Reading an antibody interface with a cupin protein, variant by variant

The target was an (S)-ureidoglycine aminohydrolase cupin domain-containing protein from Actinomycetota: MAVHGVEIWVDGANSAGIWQVSPGPSYFRQDENEVIYVLSGRMTVTPDGGEPLDVGAGDIAVFPLGWAGSWVIHETLRKVYITFG

The starting binder was an antibody Fv: VH: QVQLVESGGGVVRPGRSLRLSCAASGFIFSLTDMNWVRQAPGKGLEWVAYISDDGSEKYYRDSVKGRFTISRDDSKNTLYLQMNSLRTEDTAVYYCARSTPIYKKGTFGPDIIDVWGLGTTVTVSS VL: DIVMTQSPLSLSVTPGEPASISCRSSQSLVNSNGYTVLDWYLQKPGHSPQLLIYLVSKRLSGVPDRFSGSGSGTEYTLKISRVEAEDVGVYYCMQTLQHPYTFGQGTKLEIK

A model of the two together, with the target as the first chain:
């Protein structure tokens, strides 16, 4: 997976920016609260112990601090992100 | 829902072998690193071995190197520990444990061991 | 190997009172990216260990806010602001900076 990002604003633990990732799987635990708005692309998001959800252009998704699970990127995904806390 | 269940423990004499299994459910096993951690009776926790998600990296504590082999079968969602040439000091409850990278601002940070199995008991005695 | 040293090894606390557990590492736990890789676990009687605090001070989801972690360099502290009966067990600090991963000896917390 290839990652590109532009951090537009940072103030301590709070940030906003644009992020892009090529297709592929990843698994992680979120170390901050993150809200995304998907500009383009699509992925399947599967939380630990939960059901897969499709997320694509025009969707808002929230990944609270401590969220754990997978992102499977099917088409290059570009998002606006906001992180805090 | 996220669950790790170990099996394969038992009572054996020194010099014998055992194979431990750890069945994983509720998460995508093939994308996570895994560990074995043991606890001798009345003692603290002791890390034993690690395997990366793709199996390309394996690490062992010195006292088990050359005797123990960690492996995984992602098609079965199962982690293994092959324990050869067992010694009395290998007597312990063995836990499998999941490593998860933290994620911040599009960047992966260090792994944390966030999920533990129920444990399986290995007793090595004459 | 990185040696992790806990104190005290045993602690008896009146319900509702605070508790404090120290952990000292034989070297800095700061990795090349600036993370301090020190985690705290609780093993309740008859159970497997469970993660409480990661990266010095971050509470795992579902861990009560009476648990807090702090520290830097080689010295770390786990505090419980008001001990409850469910907090009984053995507490371990752990480093994952380098292999072999190592734990402190454990601190047994009991209720008076």

The site centered on a target strand carrying Tyr27, Phe28 and Arg29, and the loop after it. The antibody's CDR-H3 ran alongside, hydrogen-bonding backbone to backbone with target Arg29 and Asp31. CDR-H1 rested against target Tyr27, while CDR-L2 met Arg29 and Asp31. Residues are numbered sequentially along each chain, without an antibody numbering scheme.

All structures and binding changes described here were computed, not measured. Each variant was built on and compared with the reference, the best design up to that point.

Variant 1. Heavy p.Pro101Trp, in CDR-H3, scored far below the reference. The proline had lain against target Tyr27 and Phe28 while its backbone hydrogen-bonded to Arg29. The tryptophan could not be placed reliably, but so large a ring may have crowded a spot where the backbones needed to come close.

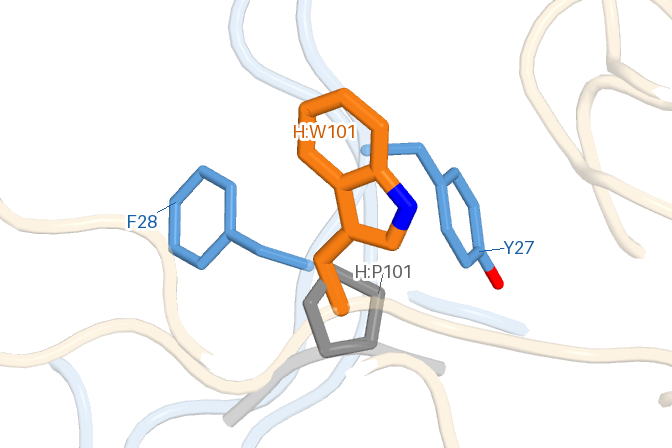
Heavy p.Pro101Trp, with the old side chain in gray, the new one in orange, and target Tyr27 and Phe28 in blue. These views use one predicted model apiece and draw its polar contacts as dashes; some don't hold up in repeat predictions, and the text doesn't count them.

Variant 2. Heavy p.Lys105Ser, further along CDR-H3, was predicted to be neutral and was not kept. Lysine had formed a salt bridge with target Glu7 and a backbone hydrogen bond to Glu32; serine hydrogen-bonded only to Glu32. The salt bridge apparently contributed little.

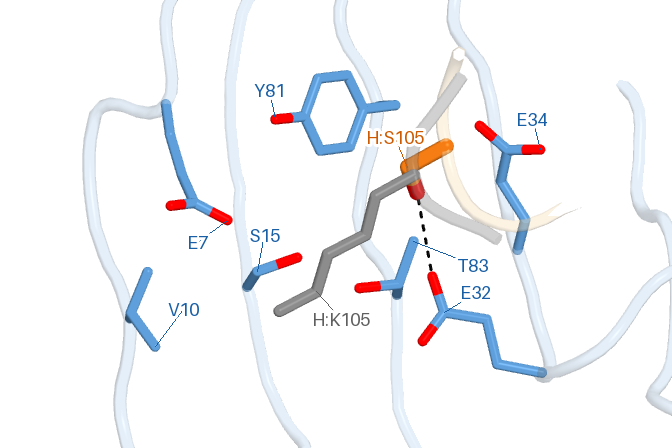
Heavy p.Lys105Ser among target residues including Glu7, Glu32 and Glu34.

Variant 3. Together, heavy p.Phe27Val, p.Phe108Leu and p.Ile112Val gave a predicted loss. Heavy Phe27 in CDR-H1 had contacted target Tyr27, while in CDR-H3 Phe108 met target Phe28 and Ile112 grazed Arg29. The new residues had no dependable modelled position. Removing aromatic rings was a plausible cost, though no single mutation could be blamed.

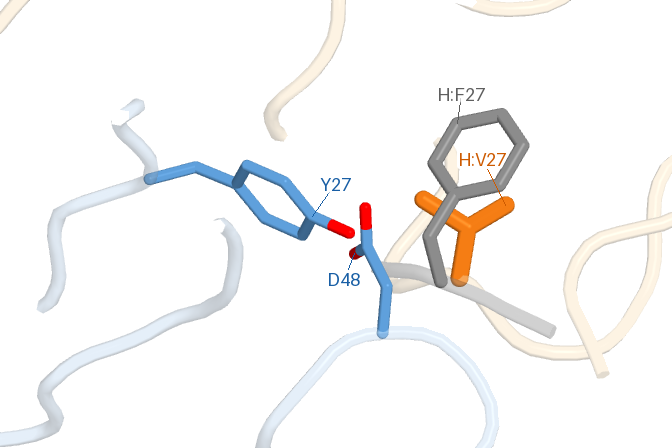
Heavy p.Phe27Val beside target Tyr27 and Asp48.

Variant 4. Heavy p.Gly106Ala, in CDR-H3, scored about level with the reference, which stayed in place. Glycine had only brushed target Val3 and Trp19. Alanine sat against Trp19 and hydrogen-bonded to it through the backbone, while heavy Lys105 lost its bridge to target Glu7. A methyl group seemed to offer little net benefit.

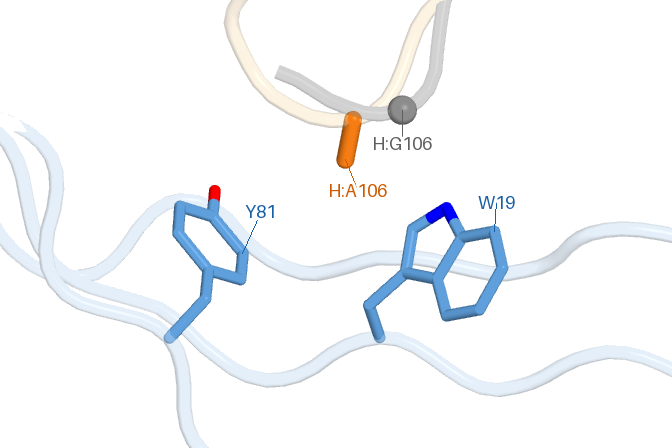
Heavy p.Gly106Ala with target Trp19 and Tyr81.

Variant 5. Heavy p.Gly106Gln produced a large predicted gain and became the reference. Where glycine had made scant contact, glutamine lay against target Trp19 and Tyr81 and hydrogen-bonded to Glu34 and Lys79. It probably suited this site because its stem could follow the aromatic rings while its amide, both donor and acceptor, served oppositely charged partners. Nearby, heavy Lys104 gained contact with target Asp31, and the bridge to Glu7 again disappeared.

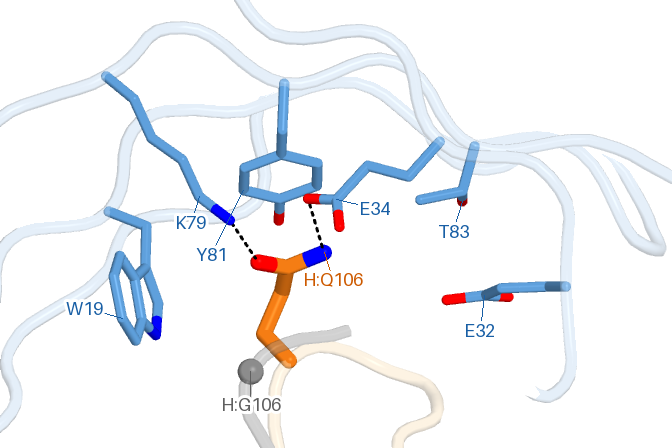
Heavy p.Gly106Gln among target residues including Trp19, Glu34, Lys79 and Tyr81.

Variant 6. Heavy p.Phe108Arg was predicted to be strongly deleterious. Phenylalanine had covered target Ser26 and Phe28, whereas arginine found no lasting partner, and light Leu60 also came away from target Arg29. A flexible, charged side chain was presumably a poor substitute for a ring on this aromatic surface.

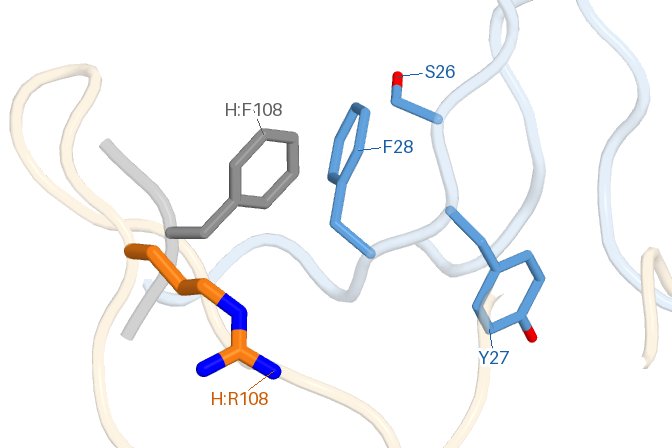
Heavy p.Phe108Arg next to target Ser26, Tyr27 and Phe28.

Variant 7. The combination of heavy p.Gly26Ala, p.Ile102Val and p.Tyr103Gly scored far below the reference. Positions 26 and 102 kept their contacts with target Gly49 and Asp31, respectively. At 103, in CDR-H3, glycine retained the backbone bond to target Arg29 but lost the one to Asp31 and the contact with Phe28. Heavy Gln106 also parted from target Glu34 and Tyr81, although heavy Lys105 picked up Glu7, Trp19 and Tyr81. Removing the tyrosine may have loosened the loop, but it was not tested alone.

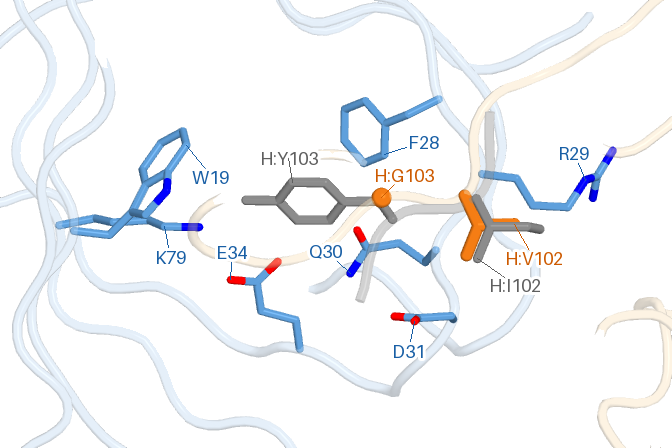
Heavy p.Tyr103Gly and p.Ile102Val with target residues including Phe28, Arg29 and Asp31.

Variant 8. Heavy p.Phe27Ser, p.Arg98Asp and p.Ile112His brought a large predicted loss. Arg98, at the base of CDR-H3, had hydrogen-bonded to target Tyr27 and paired with Asp48, and heavy Phe27 had also leaned on Tyr27. None of the replacements held a steady contact, and heavy Val2 left target Asp48. Putting an acid where Asp48's positive partner had been was a likely contributor.

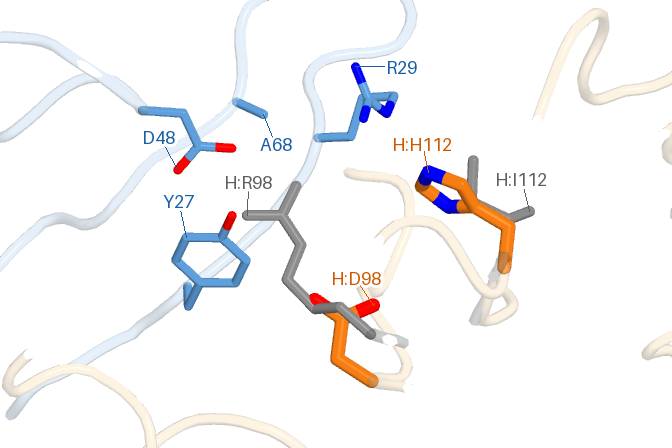
Heavy p.Arg98Asp and p.Ile112His near target Tyr27, Arg29, Asp48 and Ala68.

Variant 9. Heavy p.Gly26Phe, p.Ile28Met and p.Tyr103Asp were jointly predicted to be deleterious. Positions 26 and 103 retained their partners, while 28 switched from target Thr46 to Tyr27. Heavy Gln106 again lost target Glu34 and Tyr81, as heavy Lys105 engaged Trp19, Glu32 and Tyr81. That rearrangement of CDR-H3 may explain the result, though its cause was not isolated.

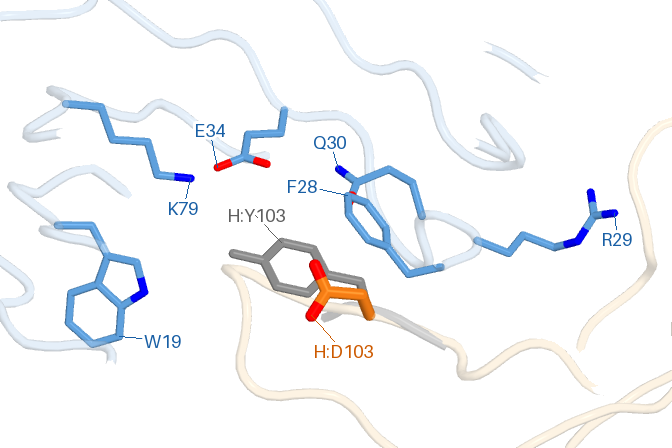
Heavy p.Tyr103Asp among target residues including Phe28, Arg29, Glu34 and Lys79.

Variant 10. With heavy p.Leu31Val, heavy p.Asp114Arg and light p.Leu60Asp, the design scored below the reference. Valine preserved CDR-H1's contacts with target Pro25 and Tyr27. In CDR-H3, Arg114 replaced a salt bridge to target Arg29 with a like charge close by. Light Asp60 formed its own bridge to Arg29, in place of leucine's packing, and light Ser61 added a hydrogen bond, but these apparently did not compensate.

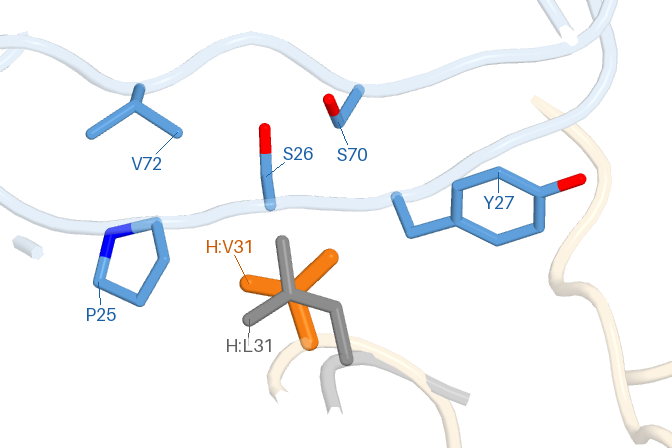
Heavy p.Leu31Val with target residues including Pro25 and Tyr27.

Variant 11. Heavy p.Ile28Pro, in CDR-H1, led to a predicted loss. The residue's contact moved from target Thr46 to Tyr27. Further away, heavy Pro101 lost target Tyr27 and heavy Phe108 lost Ser26, suggesting that proline's constrained backbone altered how the loops were seated.

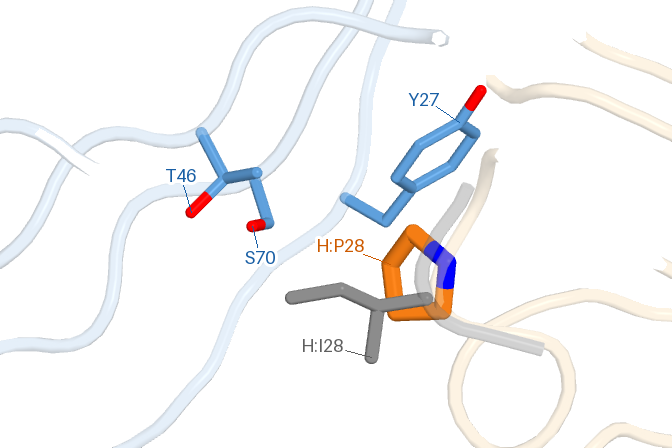
Heavy p.Ile28Pro beside target Tyr27, Thr46 and Ser70.

Variant 12. Light p.Ser61Ile, in CDR-L2, was predicted to be beneficial and joined the reference. Serine had only skimmed target Leu65 and Gly66, whereas isoleucine settled against Leu65. Giving that leucine a nonpolar neighbor probably buried more hydrophobic surface.

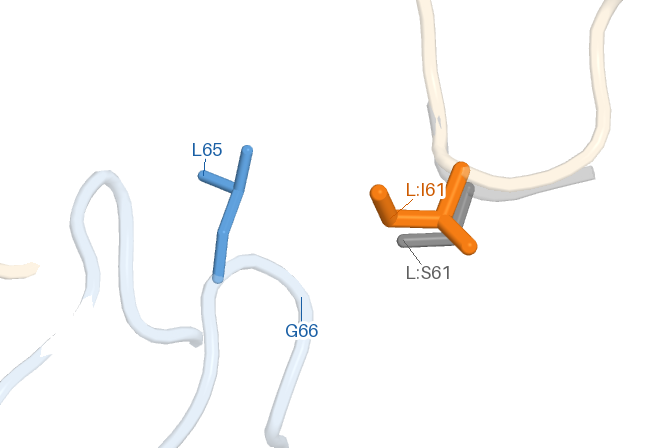
Light p.Ser61Ile with target Leu65 and Gly66.

Variant 13. Heavy p.Thr100Val, heavy p.Lys104Ser and light p.Thr96Gly scored above the reference, and all were carried forward. In CDR-H3, Thr100 had touched target Tyr27, Phe28 and Arg29, but valine kept only Tyr27. Heavy Ser104 kept target Asp31 and gave up Glu32, and heavy Arg98 stopped packing against Tyr27. Light position 96, in CDR-L3, had no stable contact before or after. These thinner contacts did not explain the predicted gain, and no mutation could be credited alone.

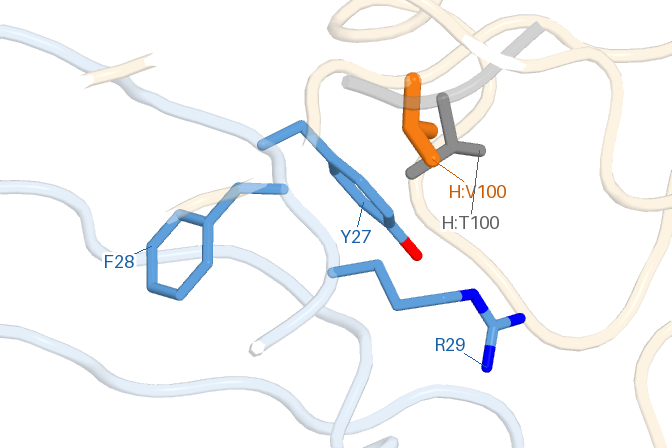
Heavy p.Thr100Val alongside target Tyr27, Phe28 and Arg29.

Variant 14. Heavy p.Ile28Val brought neither a predicted gain nor a loss, so isoleucine stayed. Both side chains rested on target Tyr27 and Thr46, suggesting that the smaller branched residue was enough to cover this patch.

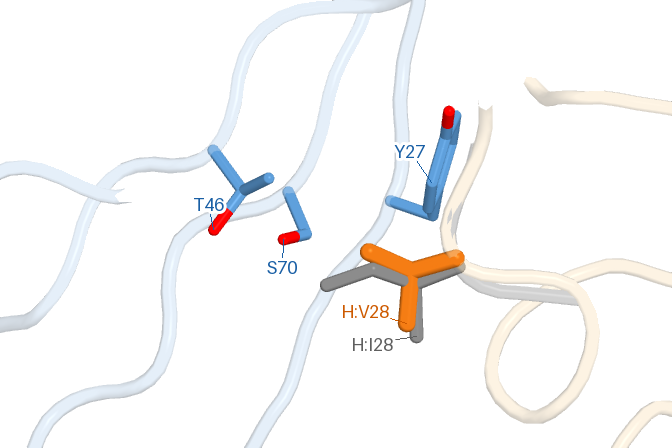
Heavy p.Ile28Val beside target Tyr27, Thr46 and Ser70.

Variant 15. Heavy p.Tyr103Asn, heavy p.Asp114Ser and light p.Ile61Phe added up to a predicted loss. Asparagine kept the tyrosine's contacts and gained a hydrogen bond to target Gln30. However, serine reduced the salt bridge with target Arg29 to a hydrogen bond, and phenylalanine made only glancing contact with Leu65 and Gly66. Either the missing charge or a poorer nonpolar fit could have contributed.

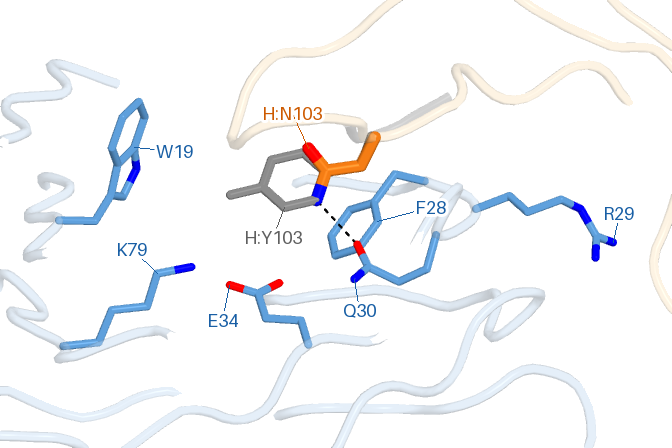
Heavy p.Tyr103Asn among target residues including Phe28, Arg29 and Gln30.

Variant 16. Heavy p.Gln106Ile scored below the reference. Isoleucine maintained the contacts with target Trp19 and Tyr81 and added Gly5, but its side chain could not hydrogen-bond to Glu34 or Lys79. Although heavy Tyr103 took up a bond to Lys79, the result suggested that glutamine's amide mattered beyond simply filling space.

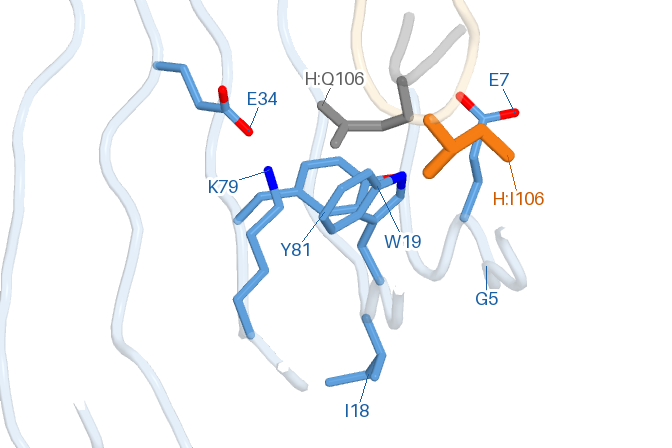
Heavy p.Gln106Ile among target residues including Gly5, Trp19, Glu34, Lys79 and Tyr81.

The best design overall was variant 13, which scored far above the start and had a confidently predicted interface. It carried heavy p.Thr100Val, p.Lys104Ser and p.Gly106Gln with light p.Ser61Ile and p.Thr96Gly.

Its sequence was: VH: QVQLVESGGGVVRPGRSLRLSCAASGFIFSLTDMNWVRQAPGKGLEWVAYISDDGSEKYYRDSVKGRFTISRDDSKNTLYLQMNSLRTEDTAVYYCARSVPIYSKQTFGPDIIDVWGLGTTVTVSS VL: DIVMTQSPLSLSVTPGEPASISCRSSQSLVNSNGYTVLDWYLQKPGHSPQLLIYLVSKRLIGVPDRFSGSGSGTEYTLKISRVEAEDVGVYYCMQGLQHPYTFGQGTKLEIK

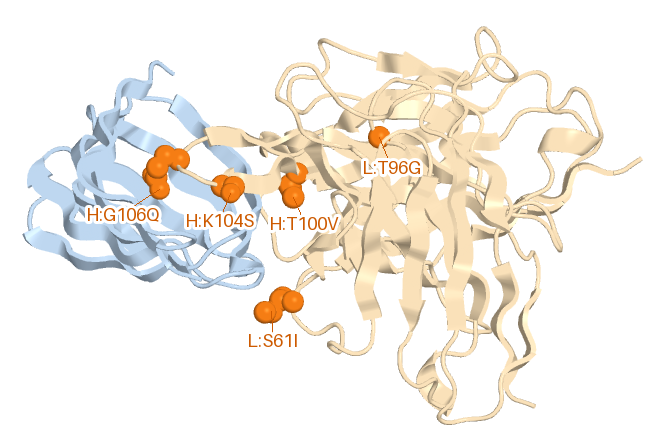
The whole final complex, with the target in pale blue, the binder in pale orange and side chains that differ from the start as orange spheres.

For this target, the predictions favored a CDR-H3 whose backbone paired with target Arg29 and Asp31, with compact heavy Pro101 and aromatic heavy Phe108 against target Phe28. They favored a long, polar glutamine at heavy 106, able to reach target Glu34 and Lys79, and branched nonpolar residues at light 61 and heavy 28. On the less direct evidence of combined mutations, they also favored keeping heavy Tyr103, a positive heavy Arg98 opposite target Asp48, and a negative heavy Asp114 opposite target Arg29. The charge at heavy 105 appeared dispensable. In the heavy chain, they disfavored a bulky ring at 101, arginine at 108, proline at 28, and trading the amide at 106 for a purely nonpolar side chain.